A binder for this site on an M67 family peptidase from the Terrabacteria group has to cover hydrophobic side chains while accommodating the charges right beside them. A target helix displays proline, isoleucine and phenylalanine among an arginine and aspartates, and a nearby loop adds tyrosines, which offer both rings to pack against and hydroxyls to bond with.

The target sequence: MLAGGSDSLVIERIHLNDMVAHADAEYPNECCGLLSGSGLVAKRIHRMTNTEASPVLYVMDPREQIRVFDDIDQQGEDLIAIYHSHTHTEAYPSPTDVRLAYYPDSIYLIVSLSDRAAPVARAFRIVDSVISEVPVEVR

The starting design, a 93-residue minibinder: MKKPSSRERRRRYYIPALIQLMDMLMEAIPDGDIEKLSEIMEDIIEVLKSLGKLKNEEVEEFIKMLRSNDKESIIEVASELVGIIEDIIKKEE

The predicted pose of the binder on its target:
């Protein structure tokens, strides 16, 4: 396996569809959740509750976070990505997203419903307020 | 590639959660909403318990104080929790 693309976030079509469905179900509020797996390959999706019920802000329920972190650890997986939706803006981190990026080791995946007929998913690392894009590979 | 231990993963996941909860607590203090402060602090207590930083007896006592409807008790718990979190963050840098 000498192929390039070793730094891409790898997700399954079914997980992408689930994130889009989650975002659509919560519209016009932002949704949020977690992807867990190994390395950069996502294996499971965890829908989370946005405690703010807001179209411009998300805060994951802290008790759900702890339960899901425990589950991820028990399964021998890692937290790979934190996802949330943008209901009216592009799939790119807002200044608020950068300020609230408490997990520098995680990928931040943003699903935009600014065009609900054509959702867009993009992934980023946010380290010390520096945004860098991560390619997304859907299998 | 070195795979982090289960304990290292718990610290990496839970320390950011504690930092976020502490920021939420500090932002809510000026509002004076005792119920919201208590909710945030109960979440903090749960995270600290998961990190092994509070014994079950300490958790029960803090929860009892938060639910006493006594402002001084709630303020005392807040002061204790902030101190614990700051010490943890300082040591885990």
């Amino acid at each position: 396996m000498l192929a390039g693309g070793s730094d891409s976030l790898v997700i399954e079509r079914i997980h992408l569809n689930d994130m889009v469905a989650h975002a659509d179900a919560e519209y016009p509020n932002e949704c949020c959740g977690l992807l867990s797996g190994s390395g950069l390959v996502a294996k499971r999706i965890h829908r989370m509750t946005n405690t703010e019920a807001s179209p411009v802000l998300y805060v994951m329920d802290p008790r759900e976070q702890i339960r899901v972190f425990d589950d991820i650890d028990q399964q021998g997986e890692d937290l790979i990505a934190i996802y949330h939706s943008h209901t009216h803006t592009e799939a790119y981190p807002s200044p608020t997203d950068v300020r609230l990026a408490y997990y520098p080791d995680s990928i931040y995946l943003i699903v935009s419903l600014s065009d609900r007929a054509a959702p867009v998913a993009r992934a980023f690392r946010i380290v010390d307020s520096v945004i860098s894009e991560v390619p997304v590979e859907v299998r | 590639m070195k795979k982090p231990s289960s304990r290292e993963r718990r610290r990496r996941y839970y320390i950011p959660a504690l930092i976020q909860l502490m920021d939420m607590l500090m932002e809510a203090i000026p509002d004076g909403d005792i119920e919201k402060l208590s909710e945030i602090m109960e979440d903090i207590i749960e995270v600290l318990k998961s990190l092994g930083k509070l014994k079950n007896e300490e958790v029960e006592e803090f929860i009892k104080m938060l639910r006493s409807n006594d402002k001084e008790s709630i303020i005392e718990v807040a002061s204790e929790l902030v101190g614990i979190i700051e010490d943890i963050i300082k040591k885990e840098e």

All structures and binding effects here are computed estimates that await testing at the bench. Each mutant is made from the running best, initially this starting design, and every swap is in the binder.

In the presence of E42A/D43E, predicted binding appears diminished. Glu42 and Asp43, on the binder's second helix, both start out in salt bridges with target Arg63, and Asp43 also rests against target Pro62. Alanine removes one charge and glutamate moves the other outward, but the mutant cannot be placed reliably, and neither swap can be singled out.

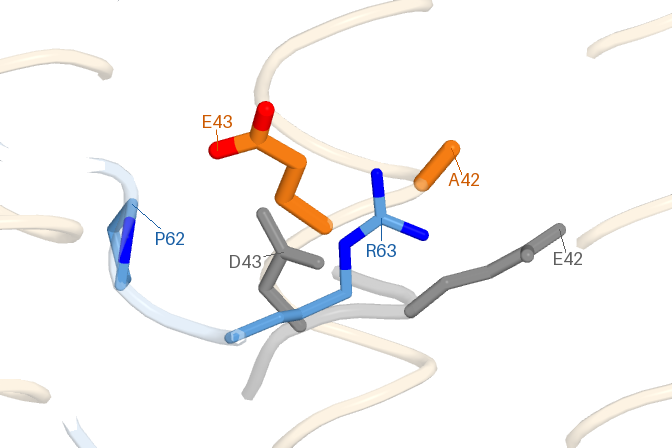
E42A/D43E beside target Pro62 and Arg63, with old side chains gray, new ones orange and target residues blue. Each close-up shows one of several predicted models, with close polar atoms joined by dashes; the discussion ignores those that don't recur across predictions.

The computed effect of D23K is unfavorable for binding. Asp23, on the binder's first helix, lies against target Tyr102 and hydrogen-bonds to it. Lysine is longer and its charged amine cannot accept a bond from a hydroxyl, a plausible cause, although there is no dependable model of the new contacts.

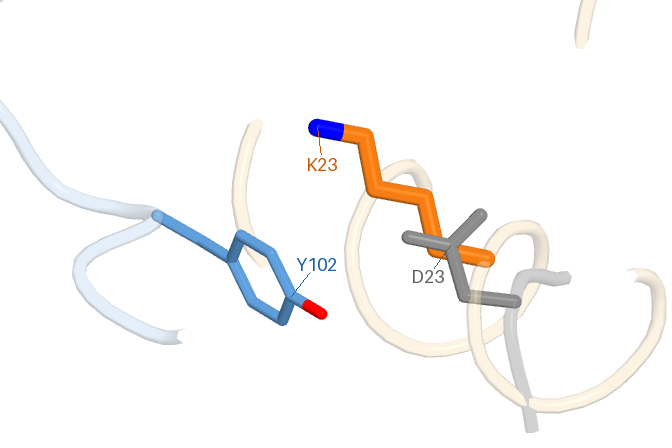
D23K beside target Tyr102.

Q20N/E42D/V47I, compared with the running best, is predicted to reduce affinity sharply. The swaps shorten Gln20, which touches target Tyr102, shorten the acid paired with target Arg63, and enlarge the valine against target Ile66. Even such conservative changes alter reach and shape, but with the binding geometry unresolved, I cannot say which matters.

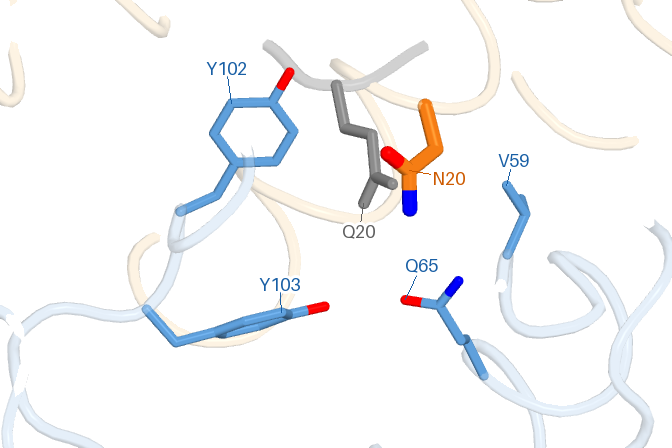
Q20N among target Val59, Gln65, Tyr102 and Tyr103.

With Q20D applied, modelled binding is greatly reduced. This time the loss belongs to binder position 20 alone. No trustworthy complex emerges, but I suspect that aspartate is too short to reproduce glutamine's packing against target Tyr102, and that its charge is costly to bury.

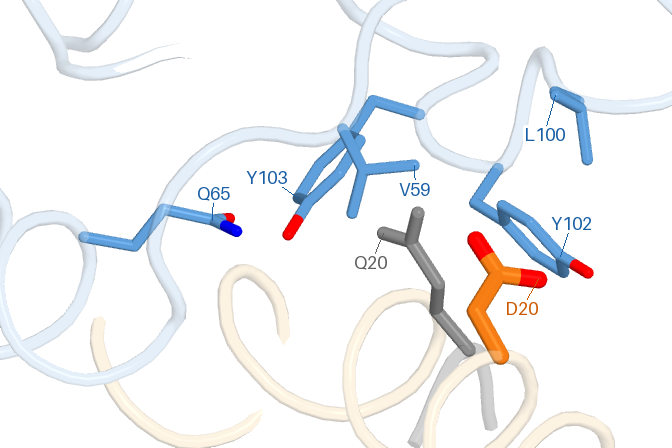
Q20D laid onto the earlier design's pose, near target Val59, Gln65, Leu100, Tyr102 and Tyr103.

In the presence of Y14M/D23T/E42Q, predicted binding appears much diminished. Binder Tyr14 normally leans on target Phe69 and hydrogen-bonds to target Asp70, and methionine has neither its ring nor its hydroxyl. The other swaps alter partners of target Tyr102 and Arg63. The mutant's placement is uncertain, and any of these changes could contribute.

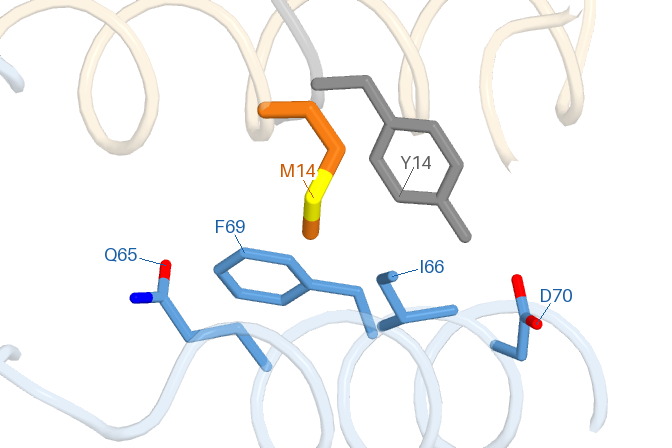
Y14M near target Gln65, Ile66, Phe69 and Asp70.

The computed effect of Y14W is roughly neutral. Tryptophan gives up the hydrogen bond to target Asp70 and spreads across target Ile66, Phe69 and Asp70, so broader packing may offset the lost polar contact. The swap is not kept, and the starting design remains the running best.

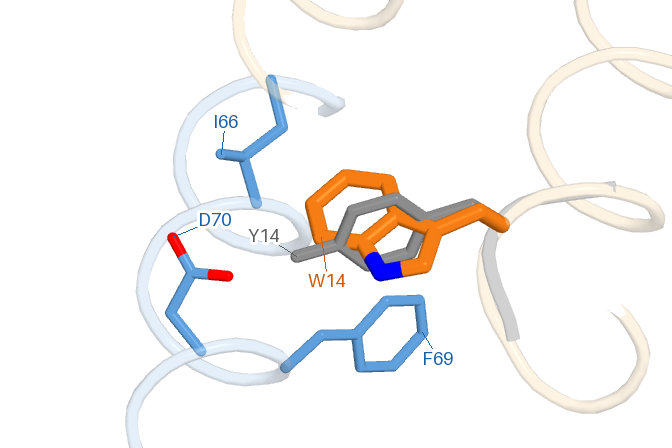
Y14W against target Ile66, Phe69 and Asp70.

K3L/V47A is predicted to reduce affinity. Binder Lys3 sits in a loop with no lasting hold on the target, whereas Val47 meets target Ile66. Trimming that hydrophobic contact is the more obvious suspect, but the swaps come together and yield no reliable bound structure.

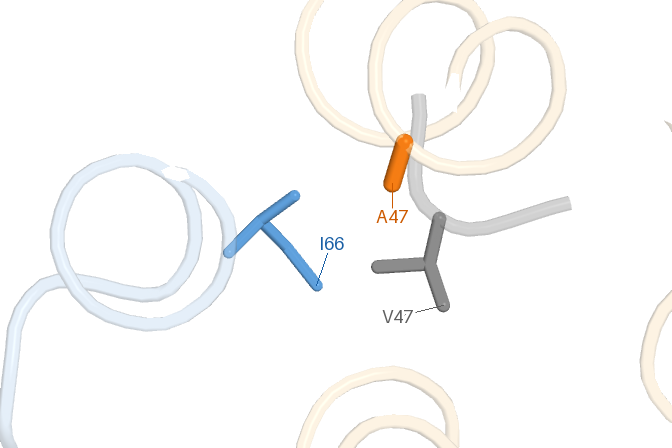
V47A beside target Ile66.

With Y13M/Q20V/D43E applied, binding is expected to fall steeply. Binder Tyr13 lies against target Phe69 and Leu79 and hydrogen-bonds to the Leu79 backbone, a bond methionine is ill equipped to replace. The side chains facing target Tyr102 and Arg63 change as well, and the model is too uncertain to apportion the loss.

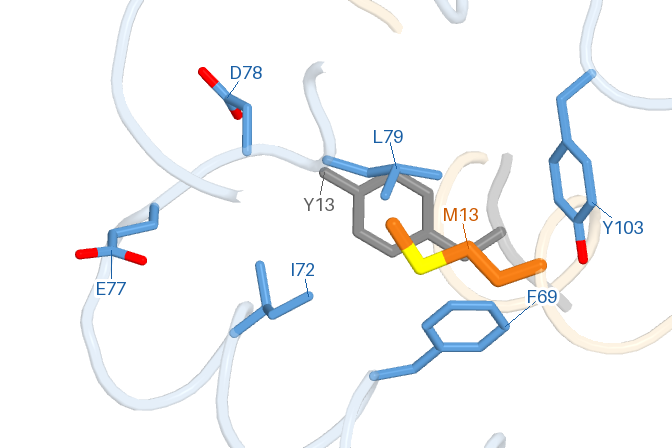
Y13M near target Phe69, Ile72, Leu79 and Tyr103.

In the presence of Y13K/D43W, predicted binding appears enhanced, and this mutant becomes the running best. Lys13 keeps the packing against target Phe69 and Leu79 and trades the backbone hydrogen bond for a salt bridge with target Asp73. A hydrocarbon stem with a charged tip seems well matched to a greasy patch edged by acid.

Trp43 still touches target Pro62, but both of the binder's salt bridges to target Arg63 disappear, as does the one from binder Arg9 to Asp73. Those pairings are evidently dispensable in this setting, though the gain cannot be assigned to either swap alone.

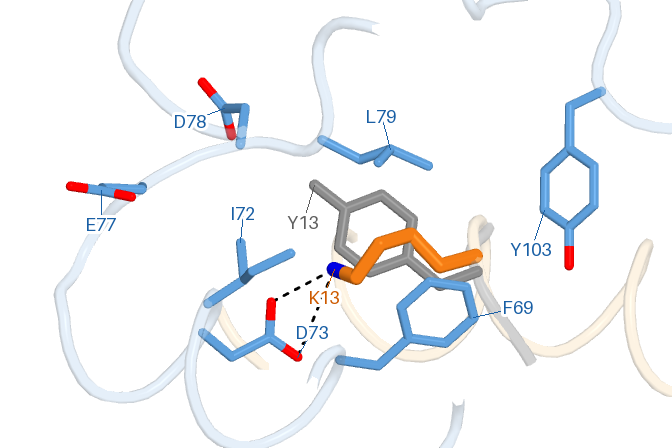
Y13K near target Phe69, Ile72, Asp73 and Leu79.

The computed effect of M24S is strongly unfavorable. Met24, on the first helix, reaches target Val59, while serine finds no stable partner. The binder shifts, and its Ile19 and Gln20 come away from target Tyr102. New hydrogen bonds to target Met60, Gln65 and Asp73 apparently fail to compensate, which suggests that the long hydrophobic side chain helps seat the helix.

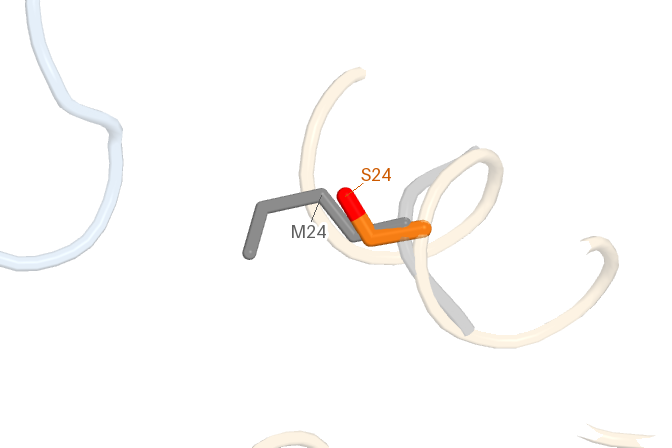
M24S with the old binder laid onto the new pose and no target residue close enough to draw.

I45T, compared with the running best, is predicted to enhance affinity and is carried forward. Neither side chain at this second-helix position engages the target consistently. Elsewhere, binder Arg9 gains packing against target Asp78 and binder Tyr14 loses it against target Ile66. These contacts do not really explain the gain.

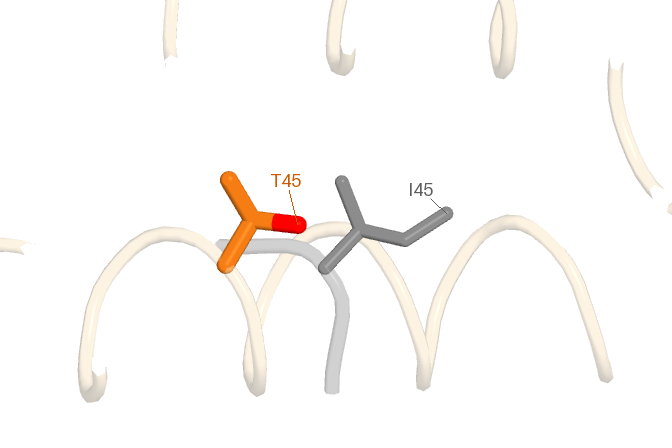
I45T, with no target residue close enough to draw.

With K2Y/R9S applied, modelled binding is greatly reduced. Loop position 2 has no regular target partner before or after, but Ser9 forfeits the packing and salt bridge that arginine makes with target Asp78. The binder moves, and its Arg12 stops packing against target Asp105. Losing Arg9 is the likelier cause, though it is not tested alone.

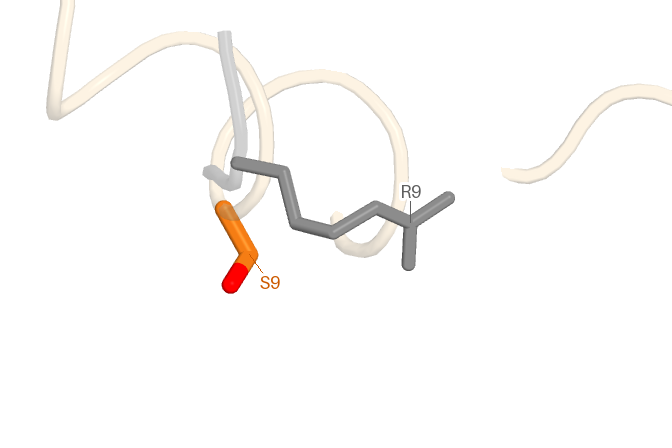
R9S with the old binder laid onto the new pose and no target residue within drawing range.

In the presence of Y14W, predicted binding now appears enhanced, and the swap joins the running best. Tyrosine's hydrogen bonds to target Asp70 again give way to packing across target Ile66, Phe69 and Asp70, but this time the indole also bonds to target Asp73, and binder Lys13 picks up target Ile72. The swaps adopted in between, perhaps the neighboring Y13K especially, seem to make a formerly neutral change useful.

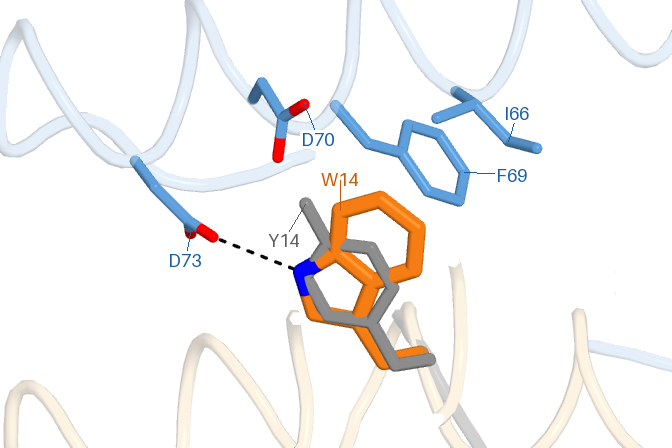
Y14W among target Ile66, Phe69, Asp70 and Asp73.

The computed effect of W14L is unfavorable. Leucine still reaches target Ile66 and Phe69 but loses the packing against Asp70 and the hydrogen bond to Asp73. The binder shifts, with its Arg10 moving its salt bridge from target Asp73 to Asp70. Hydrophobicity alone seems a poor substitute for a broad ring carrying a donor.

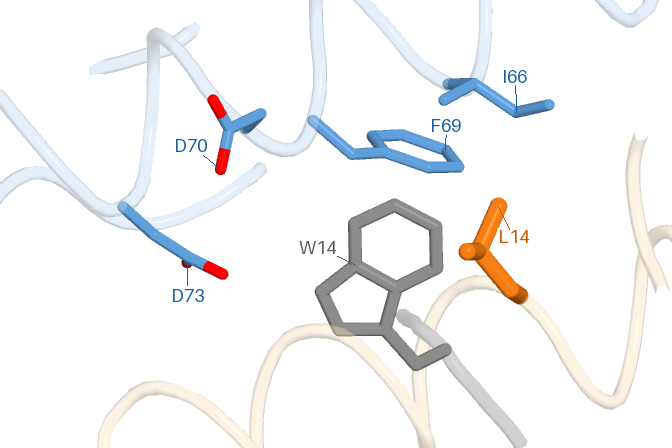
W14L among target Ile66, Phe69, Asp70 and Asp73.

K13M is predicted to reduce affinity. Methionine preserves the packing against target Phe69, Ile72 and Leu79 but cannot form the salt bridge to Asp73, which argues that lysine's charge contributes. Binder Trp43 and Glu46 also lose touch with target Ile66, so the cost may not be entirely local.

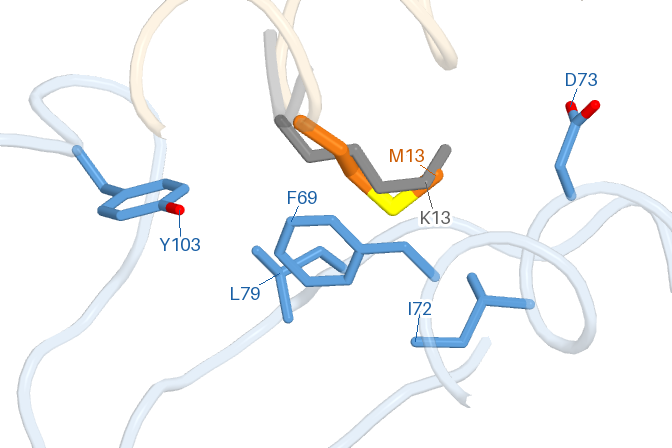
K13M near target Phe69, Ile72, Asp73 and Leu79.

With P4Y/R10Y/K13L applied, binding is expected to weaken. Binder Arg10 and Lys13 both surrender salt bridges with target Asp73, and binder Trp14 loses its hydrogen bond there. Leu13 stays against target Phe69 and Leu79, Tyr10 holds nothing steadily, and Tyr4 only grazes target Asp78. Binder Arg9 moves in to pair with Asp73, but probably cannot replace the network around that acid.

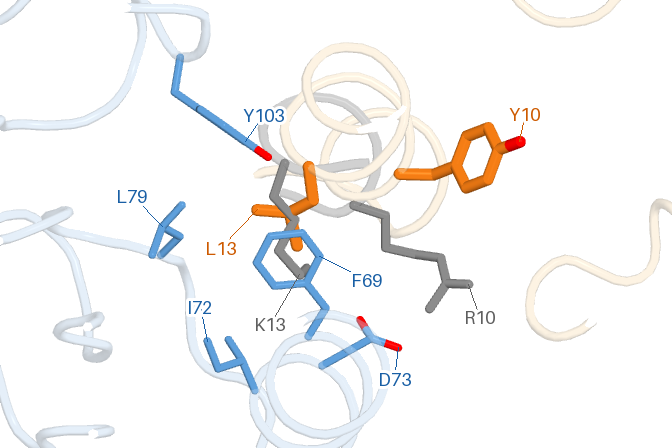
R10Y/K13L near target Phe69, Ile72, Asp73 and Leu79.

In the presence of A17F, predicted binding appears essentially unaffected, so alanine stays. Ala17 hydrogen-bonds through its backbone to target Tyr103, whereas phenylalanine lies across target Pro62, Gln65, Ile66 and Phe69. Binder Pro4 gains packing against target Asp78 while Arg10 loses it against target Asp73. There is room for a ring, and the contacts leave it unclear why it brings no net benefit.

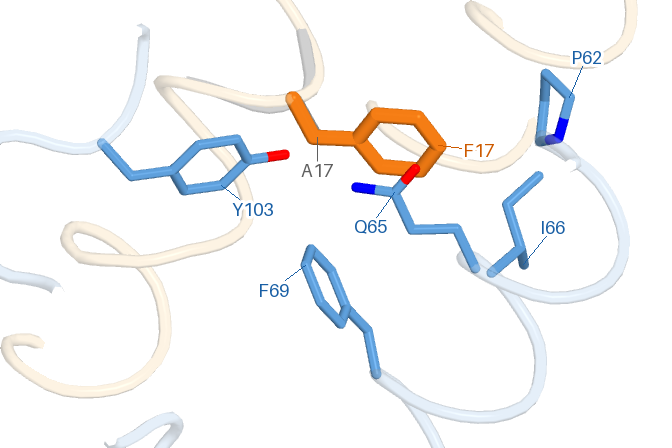
A17F among target Pro62, Gln65, Ile66, Phe69 and Tyr103.

The computed effect of P16S/W43L/S50T is favorable, and all three swaps are kept. Pro16 rests on target Tyr102 and Tyr103; serine retains the Tyr103 contact, hydrogen-bonds to the Tyr102 backbone and may relieve proline's strain on the helix. Leu43 touches target Pro62 and Arg63, where tryptophan touches Pro62 and Ile66, and Thr50 drops serine's bond to target Asp70. Elsewhere some packing is lost, while binder Ser6, Lys13 and Gln20 gain hydrogen bonds to target Asp78, the Phe69 backbone and Gln65, respectively. The credit belongs to the set.

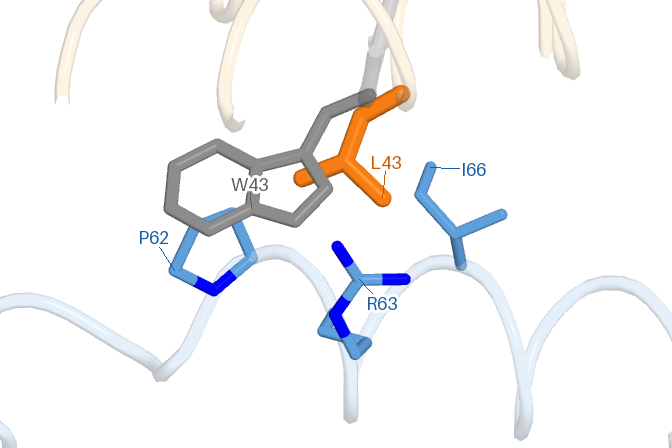
W43L near target Pro62, Arg63 and Ile66.

That mutant is the overall best. It differs from the start by Y13K/Y14W/P16S/D43L/I45T/S50T and is predicted to bind far better.

The final sequence: MKKPSSRERRRRKWISALIQLMDMLMEAIPDGDIEKLSEIMELITEVLKTLGKLKNEEVEEFIKMLRSNDKESIIEVASELVGIIEDIIKKEE

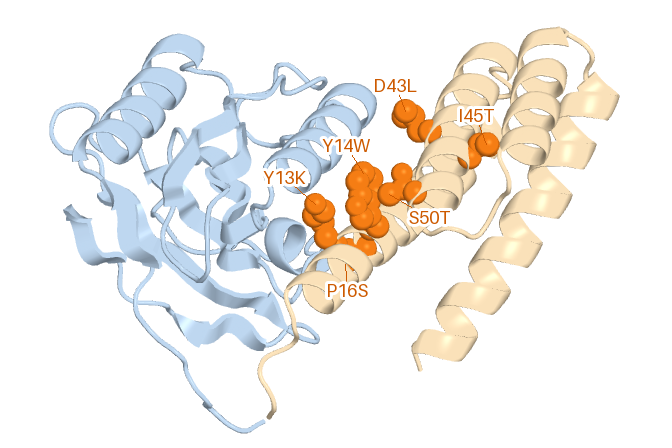
The whole final complex, with the target pale blue, the binder pale orange and side chains that differ from the start as orange spheres.

The predictions favor a binder whose first helix covers the hydrophobic patch around target Phe69 while satisfying the acids at its rim. Position 13 does best with lysine's long stem and positive tip, and position 14, in that setting, with tryptophan's broad ring and donor, both engaging target Asp73. Binder arginines at 9, 10 and 12 meet target Asp78, Asp73 and Asp105, respectively.

Against the target's tyrosine loop, the favored arrangement has serine at 16, isoleucine at 19, a neutral glutamine at 20 and an acceptor such as aspartate at 23, followed by a long hydrophobic side chain at 24. On the second helix, nonpolar residues at 43 and 47 cover target Pro62 and Ile66, with no salt bridge to Arg63 required. The single swaps warn against aspartate at 20, lysine at 23, serine at 24, and purely hydrophobic replacements at 13 or 14, where the predictions prefer side chains that both pack and make a polar bond.